Q: What is the starting design, and how does it sit? The target is an HPt domain-containing protein from a Rhodospirillaceae bacterium.

Target sequence: MWSSGRLEMDKITMANDPQDLSQKLAHLQAKYIAQFESRFDNITAALELLQGQNSLEDKAEGLKTLEYLTHKLAGSGATYGFPEITLAAKKIERACLQIKKTGQTLSTKDYDQLVLLVQDLAEAKPEN

Starting minibinder, 63 residues: DDDEEFLELLEELVRIYKSKGKVPREIIYKFAAMLRSGRFSDGFFRRRRRLEAEFDYIEEKIQ

Folding the sequences together gives this model.
């Protein structure tokens, strides 16, 4: 447990030291990768809602959720030095937006495309 | 939330610059580029616009 009143402890936790900004960024990068597996599981769950026997309401929810989750991954991936994740996530997001824009029910062709794009995202994840 | 933590870090840079006048230029340019390339949920629209304006000002001053 650290005391905020000590100067030595303040330097360890200090927001006022410009060099700590780089260290804080590296921490955010590590958090991004550590969370990737959980976020990918949620993407897979959203994809399952799009399966043909599910209701129109479930498919709409799945499409909305898939768009949101891939938007989140794409926004931070390239920012934190993982451009392959951003590229793969953007393709999924764009496909979701195009399907939504047409106002049509999700076709078998649309679903098959999303499955392939999600497989591409799985391959973009960090080795470790 | 990764978006919020990143925006907080940028706000911290702005505070350090305004209080001390010294942040290495390479850090300023790197963080500004990351802000401009990032995508943020709609809930952060005002914070993002303010930060973009702050970084535009800071970059103009250090050029």
């Amino acid at each position: 447990m650290w005391s905020s009143g000590r100067l030595e402890m303040d330097k360890i936790t200090m927001a006022n030291d410009p060099q700590d900004l780089s260290q804080k960024l590296a921490h955010l990068q590590a958090k991004y990768i550590a969370q990737f597996e959980s976020r990918f599981d949620n993407i897979t769950a959203a994809l399952e809602l799009l399966q043909g026997q599910n209701s129109l309401e479930d498919k709409a929810e799945g499409l909305k959720t898939l768009e949101y989750l891939t938007h989140k991954l794409a926004g931070s991936g390239a920012t934190y030095g993982f451009p392959e994740i951003t590229l793969a996530a953007k393709k999924i997001e764009r496909a979701c937006l195009q399907i939504k824009k047409t106002g049509q029910t999700l076709s078998t062709k649309d679903y098959d495309q999303l499955v392939l794009l999600v497989q591409d995202l799985a391959e973009a994840k960090p080795e470790n | 939330d990764d978006d919020e933590e990143f925006l907080e870090l940028l706000e911290e840079l702005v505070r350090i610059y305004k209080s001390k006048g010294k942040v290495p230029r390479e850090i300023i340019y790197k963080f500004a580029a990351m802000l401009r390339s990032g995508r943020f949920s709609d809930g952060f629209f005002r914070r993002r616009r303010r930060l973009e304006a702050e970084f535009d000002y800071i970059e103009e001053k250090i050029q």

A: All structures and binding effects described here are predicted by computation, not measured. Binder helix 1 lays F6, L9, L13 and I16 along a surface that includes target L21, L25 and L28. From helix 2, F31 covers target L21 and L25, while M34 reaches target T79 and Y80. Binder E5, E12 and R39 add salt bridges.

Q: The first step makes L9I and I16W in helix 1. L9 touches target L21, K24 and L25, and I16 touches target A15, N16 and L21. What happens?

A: Predicted affinity increases, and this becomes the incumbent, the design that further mutations build on. I9 keeps target L21 and K24, while W16 spreads over target N16, D17 and P18. The broad indole may suit that backbone and proline surface, though neither mutation is isolated.

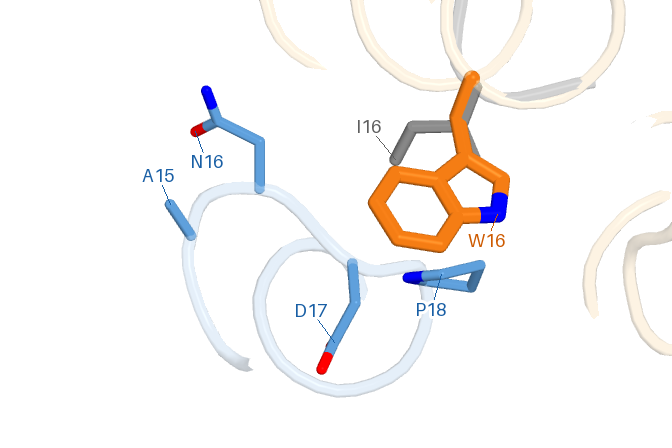
I16W near target N16, D17 and P18, with the old binder overlaid on the new pose, the old side chain gray, the new orange and target residues blue. Dashes in these pictures mark polar contacts in a single prediction; the text goes by what most predictions agree on, which may be fewer bonds.

Q: What about E12L with G38L? E12 touches target L21 and forms a salt bridge with K24; loop residue G38 grazes target G75 and T79.

A: Computed binding goes down sharply, and no reliable pose emerges. Losing a polar side chain or the glycine's flexibility could be responsible.

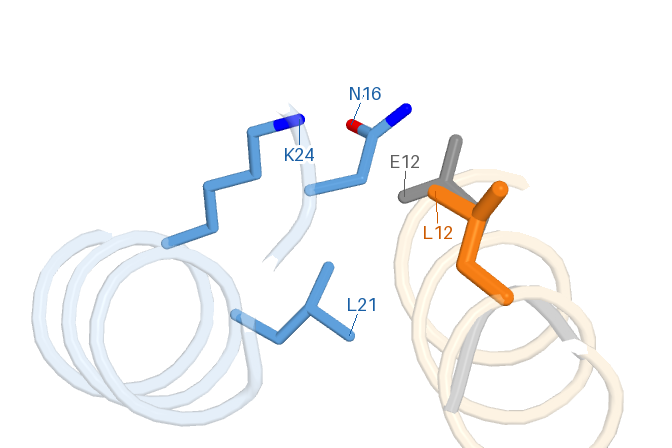
E12L, overlaid on the earlier pose, beside target N16, L21 and K24.

Q: In helix 1, F6 rests against target L25, T79 and Y80. How does F6L fare?

A: It is computed to be favorable and joins the incumbent. L6 only brushes those residues and target L28, but binder D2 gains target Y80 and binder M34 gains target G81. A smaller side chain may let its neighbors settle closer.

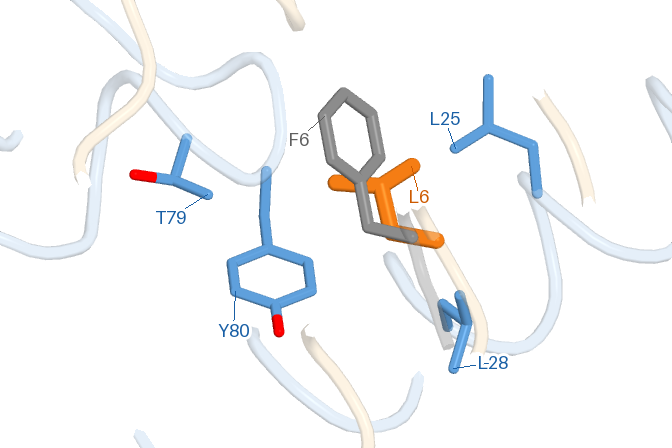
F6L among target L25, L28, T79 and Y80.

Q: Next come W16Y and F31L. W16 covers target N16 through P18, and F31 meets target L21, S22 and L25.

A: The pair is far inferior by the score. Y16 retains only target P18, and L31 has no stable contact. Both smaller side chains seem to leave surface uncovered.

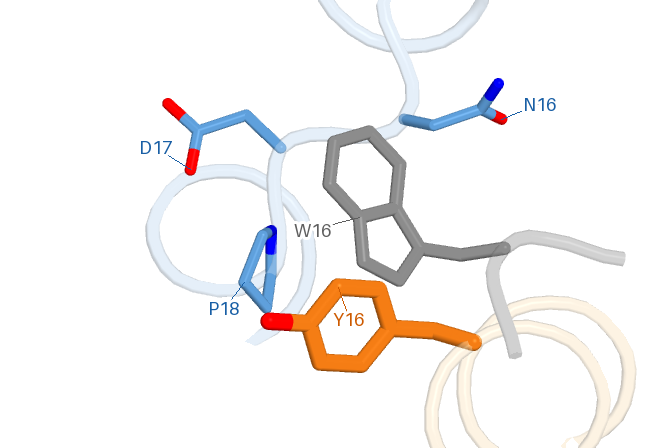
W16Y beside target N16, D17 and P18.

Q: And I27G with F31D in helix 2? I27 lies on target P18, and F31 on the patch around target L21 and L25.

A: Predicted affinity decreases greatly, with no dependable pose. Glycine removes packing and can weaken a helix, while aspartate is probably costly to bury against leucines.

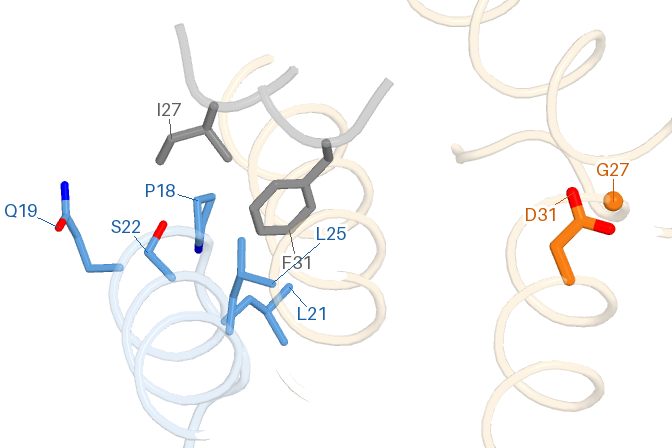
I27G and F31D, overlaid on the earlier pose, near target P18, L21 and L25.

Q: What if L13I accompanies W16Y? L13 contacts target P18 and L21, beside the tryptophan's patch.

A: Computed binding goes down. I13 keeps both partners, but Y16 lacks target N16, and binder F31 loses target L21. Packing in this corner may loosen.

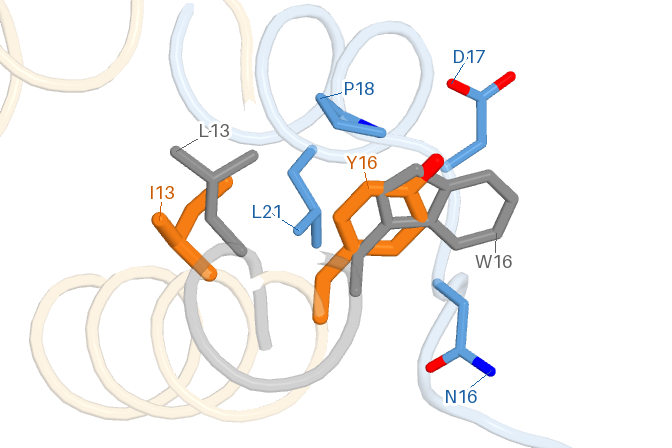
L13I and W16Y near target N16, D17, P18 and L21.

Q: V23I and R39E are both in loops. V23 touches target P18; R39 makes a backbone hydrogen bond to target T79 and sits near the similarly charged K90. What follows?

A: The step is computed to be unfavorable. I23 keeps its contact, and E39 keeps the hydrogen bond and touches target G75. Removing a repulsion might be expected to help, so these contacts explain little, although binder F31 loses target L21.

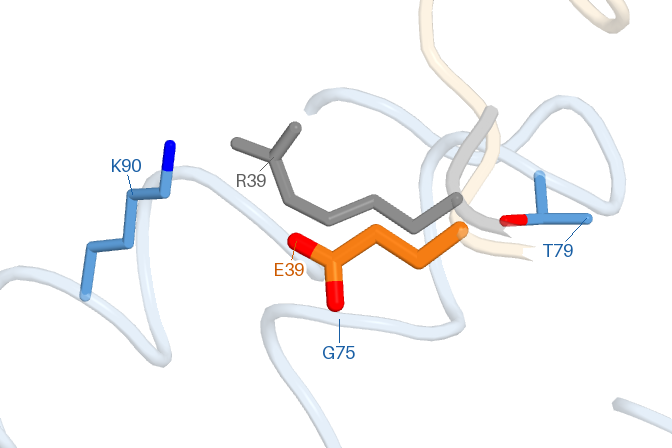
R39E near target G75, T79 and K90.

Q: M34, in helix 2, spans target L25, Y80 and G81. What does M34A do?

A: Predicted affinity decreases steeply. Alanine reaches only target L25. As a lone mutation, this suggests that methionine's length matters for bridging the two target patches.

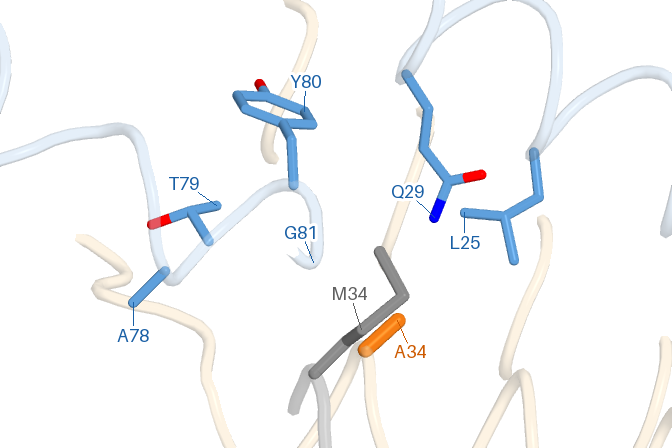
M34A near target L25, Y80 and G81.

Q: How about D2E with V23L? D2, at the start of helix 1, contacts target L28 and Y80 and forms a salt bridge with K31. V23 touches target P18.

A: This variant is far inferior by the score. E2 hydrogen bonds to target Q35 and Y80 but loses the salt bridge. L23 keeps target P18, while binder L13 and P24 lose it. Either disturbance could outweigh the new bonds.

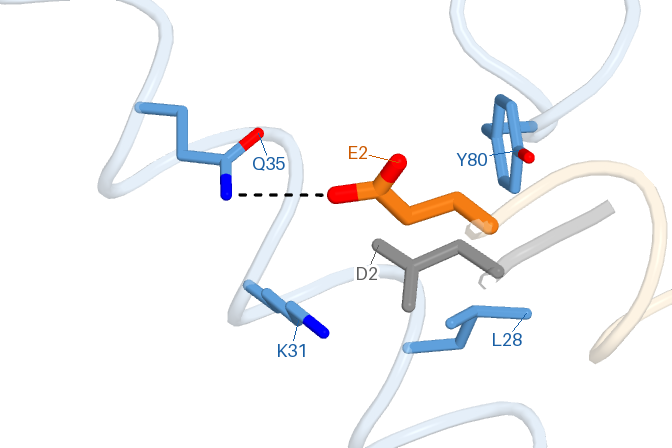
D2E among target L28, K31, Q35 and Y80.

Q: I9 and E12 both engage target L21 and K24. What comes of I9T with E12D?

A: Computed binding goes down a long way, and the binder cannot be placed with confidence. Threonine offers less nonpolar surface, and the shorter aspartate may position its charge poorly; both can also weaken a helix.

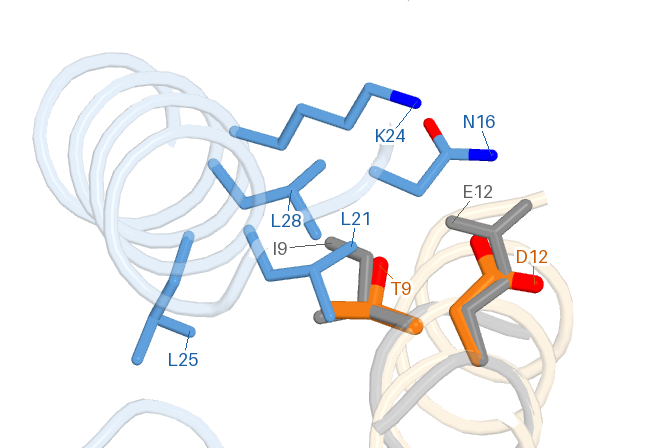
I9T and E12D, overlaid on the earlier pose, near target L21 and K24.

Q: Then L6V and V23T? L6 lightly contacts target L25, L28, T79 and Y80, and V23 sits on target P18.

A: They are computed to be strongly unfavorable, without a trustworthy pose. Valine may be too short or too poor a helix former, and threonine may be too polar beside the proline.

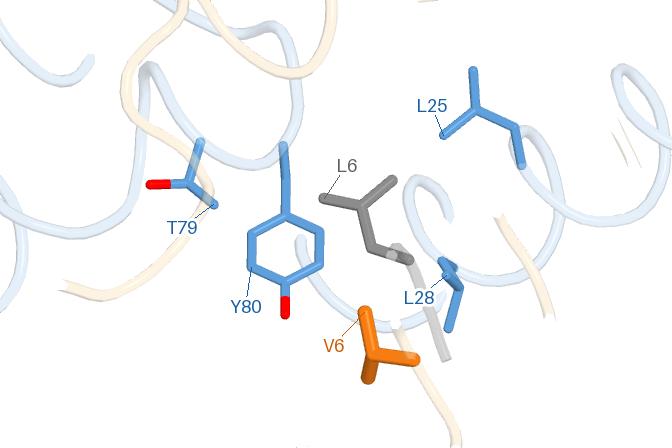
L6V, overlaid on the earlier pose, near target L25, L28, T79 and Y80.

Q: What does W16Y do alone, replacing the ring that covers target N16, D17 and P18?

A: Predicted affinity decreases markedly. Y16 holds only target P18, and binder L13, V23 and P24 all lose that proline. The larger ring appears to organize the whole cluster. The earlier loss alongside L13I is milder, so context matters.

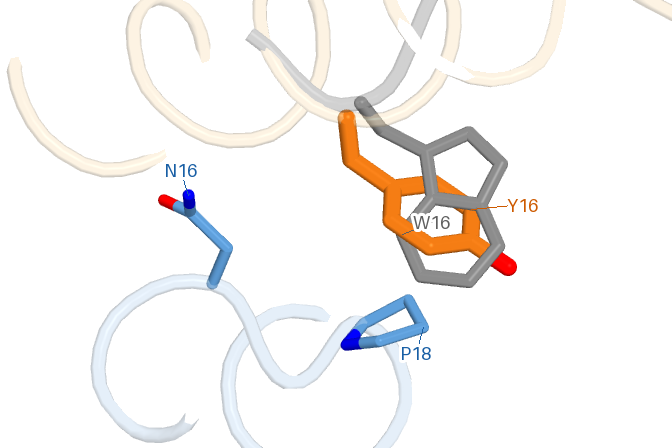
W16Y beside target N16 and P18, with the old binder overlaid on the new pose.

Q: Now E12N with E60R. E12 has its contact with target L21 and its salt bridge to K24, while E60, in helix 3, has no lasting target contact.

A: The result is superior by the score and becomes the incumbent. N12 keeps target L21 without the salt bridge, and R60 stays off the interface. Binder L6 gains target Y80, and binder W16 gains target T13. That salt bridge looks dispensable here, but the gain could come from either mutation or from the shift in net charge.

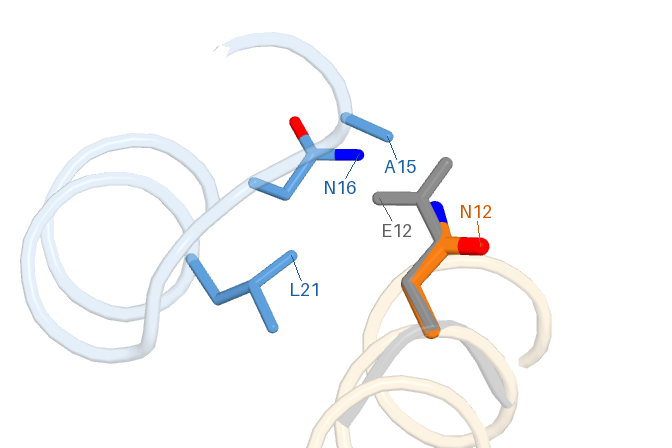
E12N near target A15, N16 and L21, with the old binder overlaid on the new pose.

Q: What about L6A with G38N? L6 now rests on target T79 and Y80, and G38 skims target A78 and T79.

A: Computed binding goes down substantially. N38 hydrogen bonds to the backbone of target A78, but A6 makes only glancing contacts, and binder D2 and D3 lose backbone hydrogen bonds to target Y80. The start of helix 1 may lose its seating.

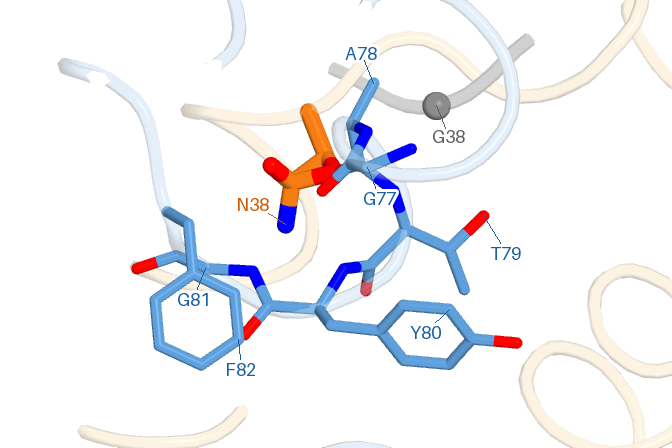
G38N beside target A78, T79 and Y80.

Q: And E5F with K20Q in helix 1? E5 lies against target L28, and K20 hardly reaches target I12.

A: The combination is computed to be highly unfavorable. F5 touches target K24 and L28, Q20 has no persistent partner, and binder D2 loses its backbone hydrogen bond to target Y80. The added bulk might shift the helix, though the cause is unclear.

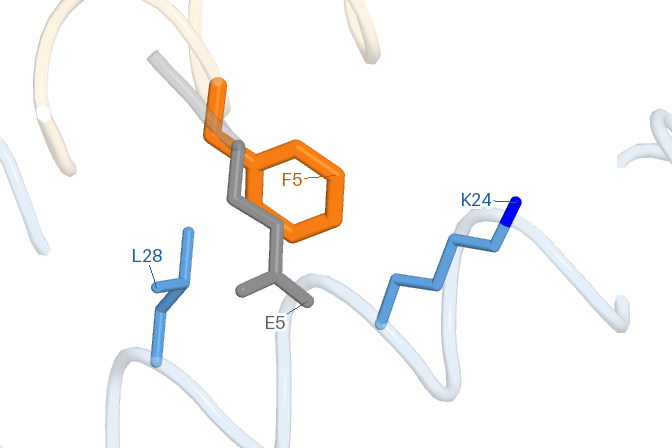
E5F beside target K24 and L28.

Q: L13I returns with F40D. L13 touches target P18 and L21, and loop residue F40 touches target T79. How does that go?

A: Predicted affinity decreases sharply. I13 loses target P18, and D40 trades target T79 for a salt bridge to K90. An ion pair may not repay the lost nonpolar packing.

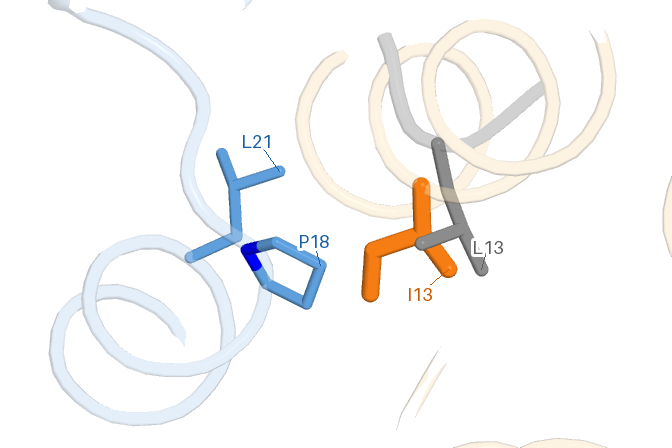
L13I beside target P18 and L21.

Q: What of K30Y with F31M in helix 2? K30 grazes target L25 and Q29, and F31 covers target L21 and L25.

A: It is far inferior by the score, and the pose is too uncertain to interpret. A rigid tyrosine may fit badly where flexible lysine is tolerated.

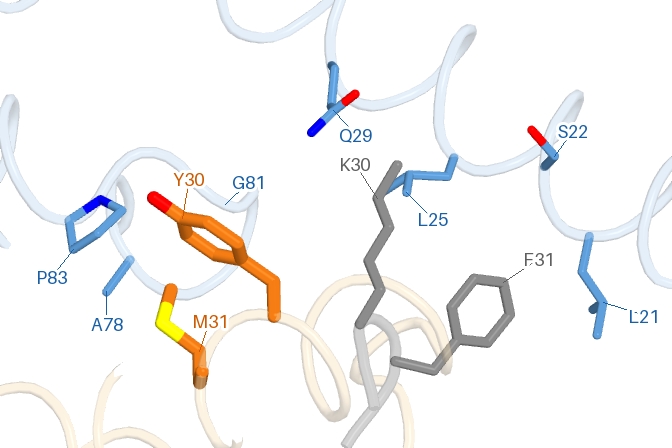
K30Y and F31M, overlaid on the earlier pose, near target L21, L25 and Q29.

Q: And F31M with I27L? I27 touches target P18, and F31 the same two leucines.

A: Computed binding goes up, and both mutations are kept. L27 stays on target P18, and M31 contacts target L25. Binder K30 gains a hydrogen bond to target Q29, and binder M34 gains target T79. Helix 2 may seat better with this pair, which also casts suspicion on K30Y in the previous step.

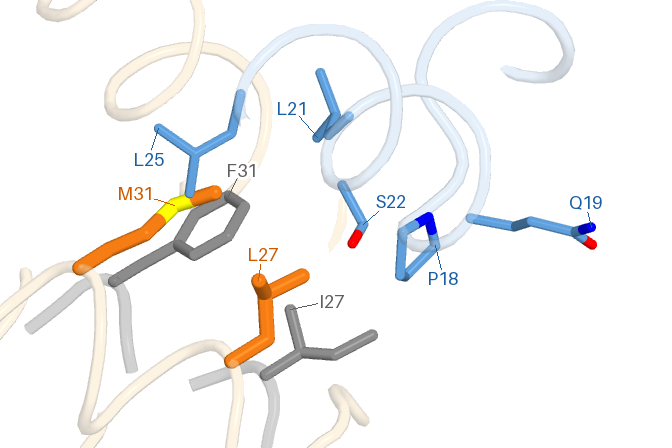
I27L and F31M near target P18, L21 and L25.

Q: Which design is best overall?

A: The incumbent after that step, carrying F6L, L9I, E12N, I16W, I27L, F31M and E60R. It is far superior to the start by the score, with a confidently predicted interface.

Final sequence: DDDEELLEILENLVRWYKSKGKVPRELIYKMAAMLRSGRFSDGFFRRRRRLEAEFDYIERKIQ

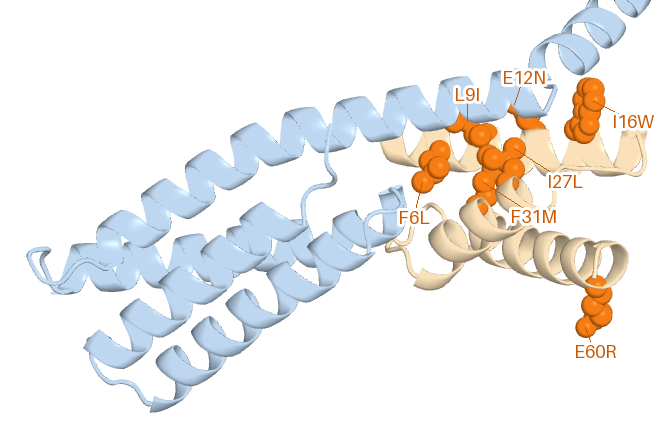
The final complex, with the target pale blue, the binder pale orange and side chains that differ from the start as orange spheres.

Q: What does this target want from a binder?

A: The predictions favor well-fitted nonpolar coverage of target P18, L21 and L25. That means tryptophan at binder position 16, supported by I9, L13 and L27, with methionine at 31 when paired with that leucine. Around target T79 and Y80, they favor leucine at binder position 6, the long M34 and probably the aromatic F40. Polar contacts line the edges: binder D2 with target K31, binder D3 with target Y80, and binder K30 with target Q29.

The clearest things to avoid, from single mutations, are tyrosine at 16, alanine at 34 and the bulkier phenylalanine at 6. Paired mutations argue more tentatively against shrinking L6 further, replacing L13, V23 or G38, and putting polar or charged groups at 9, 31 or 40. In these predictions, a new hydrogen bond or salt bridge does not rescue a design that loses packing elsewhere.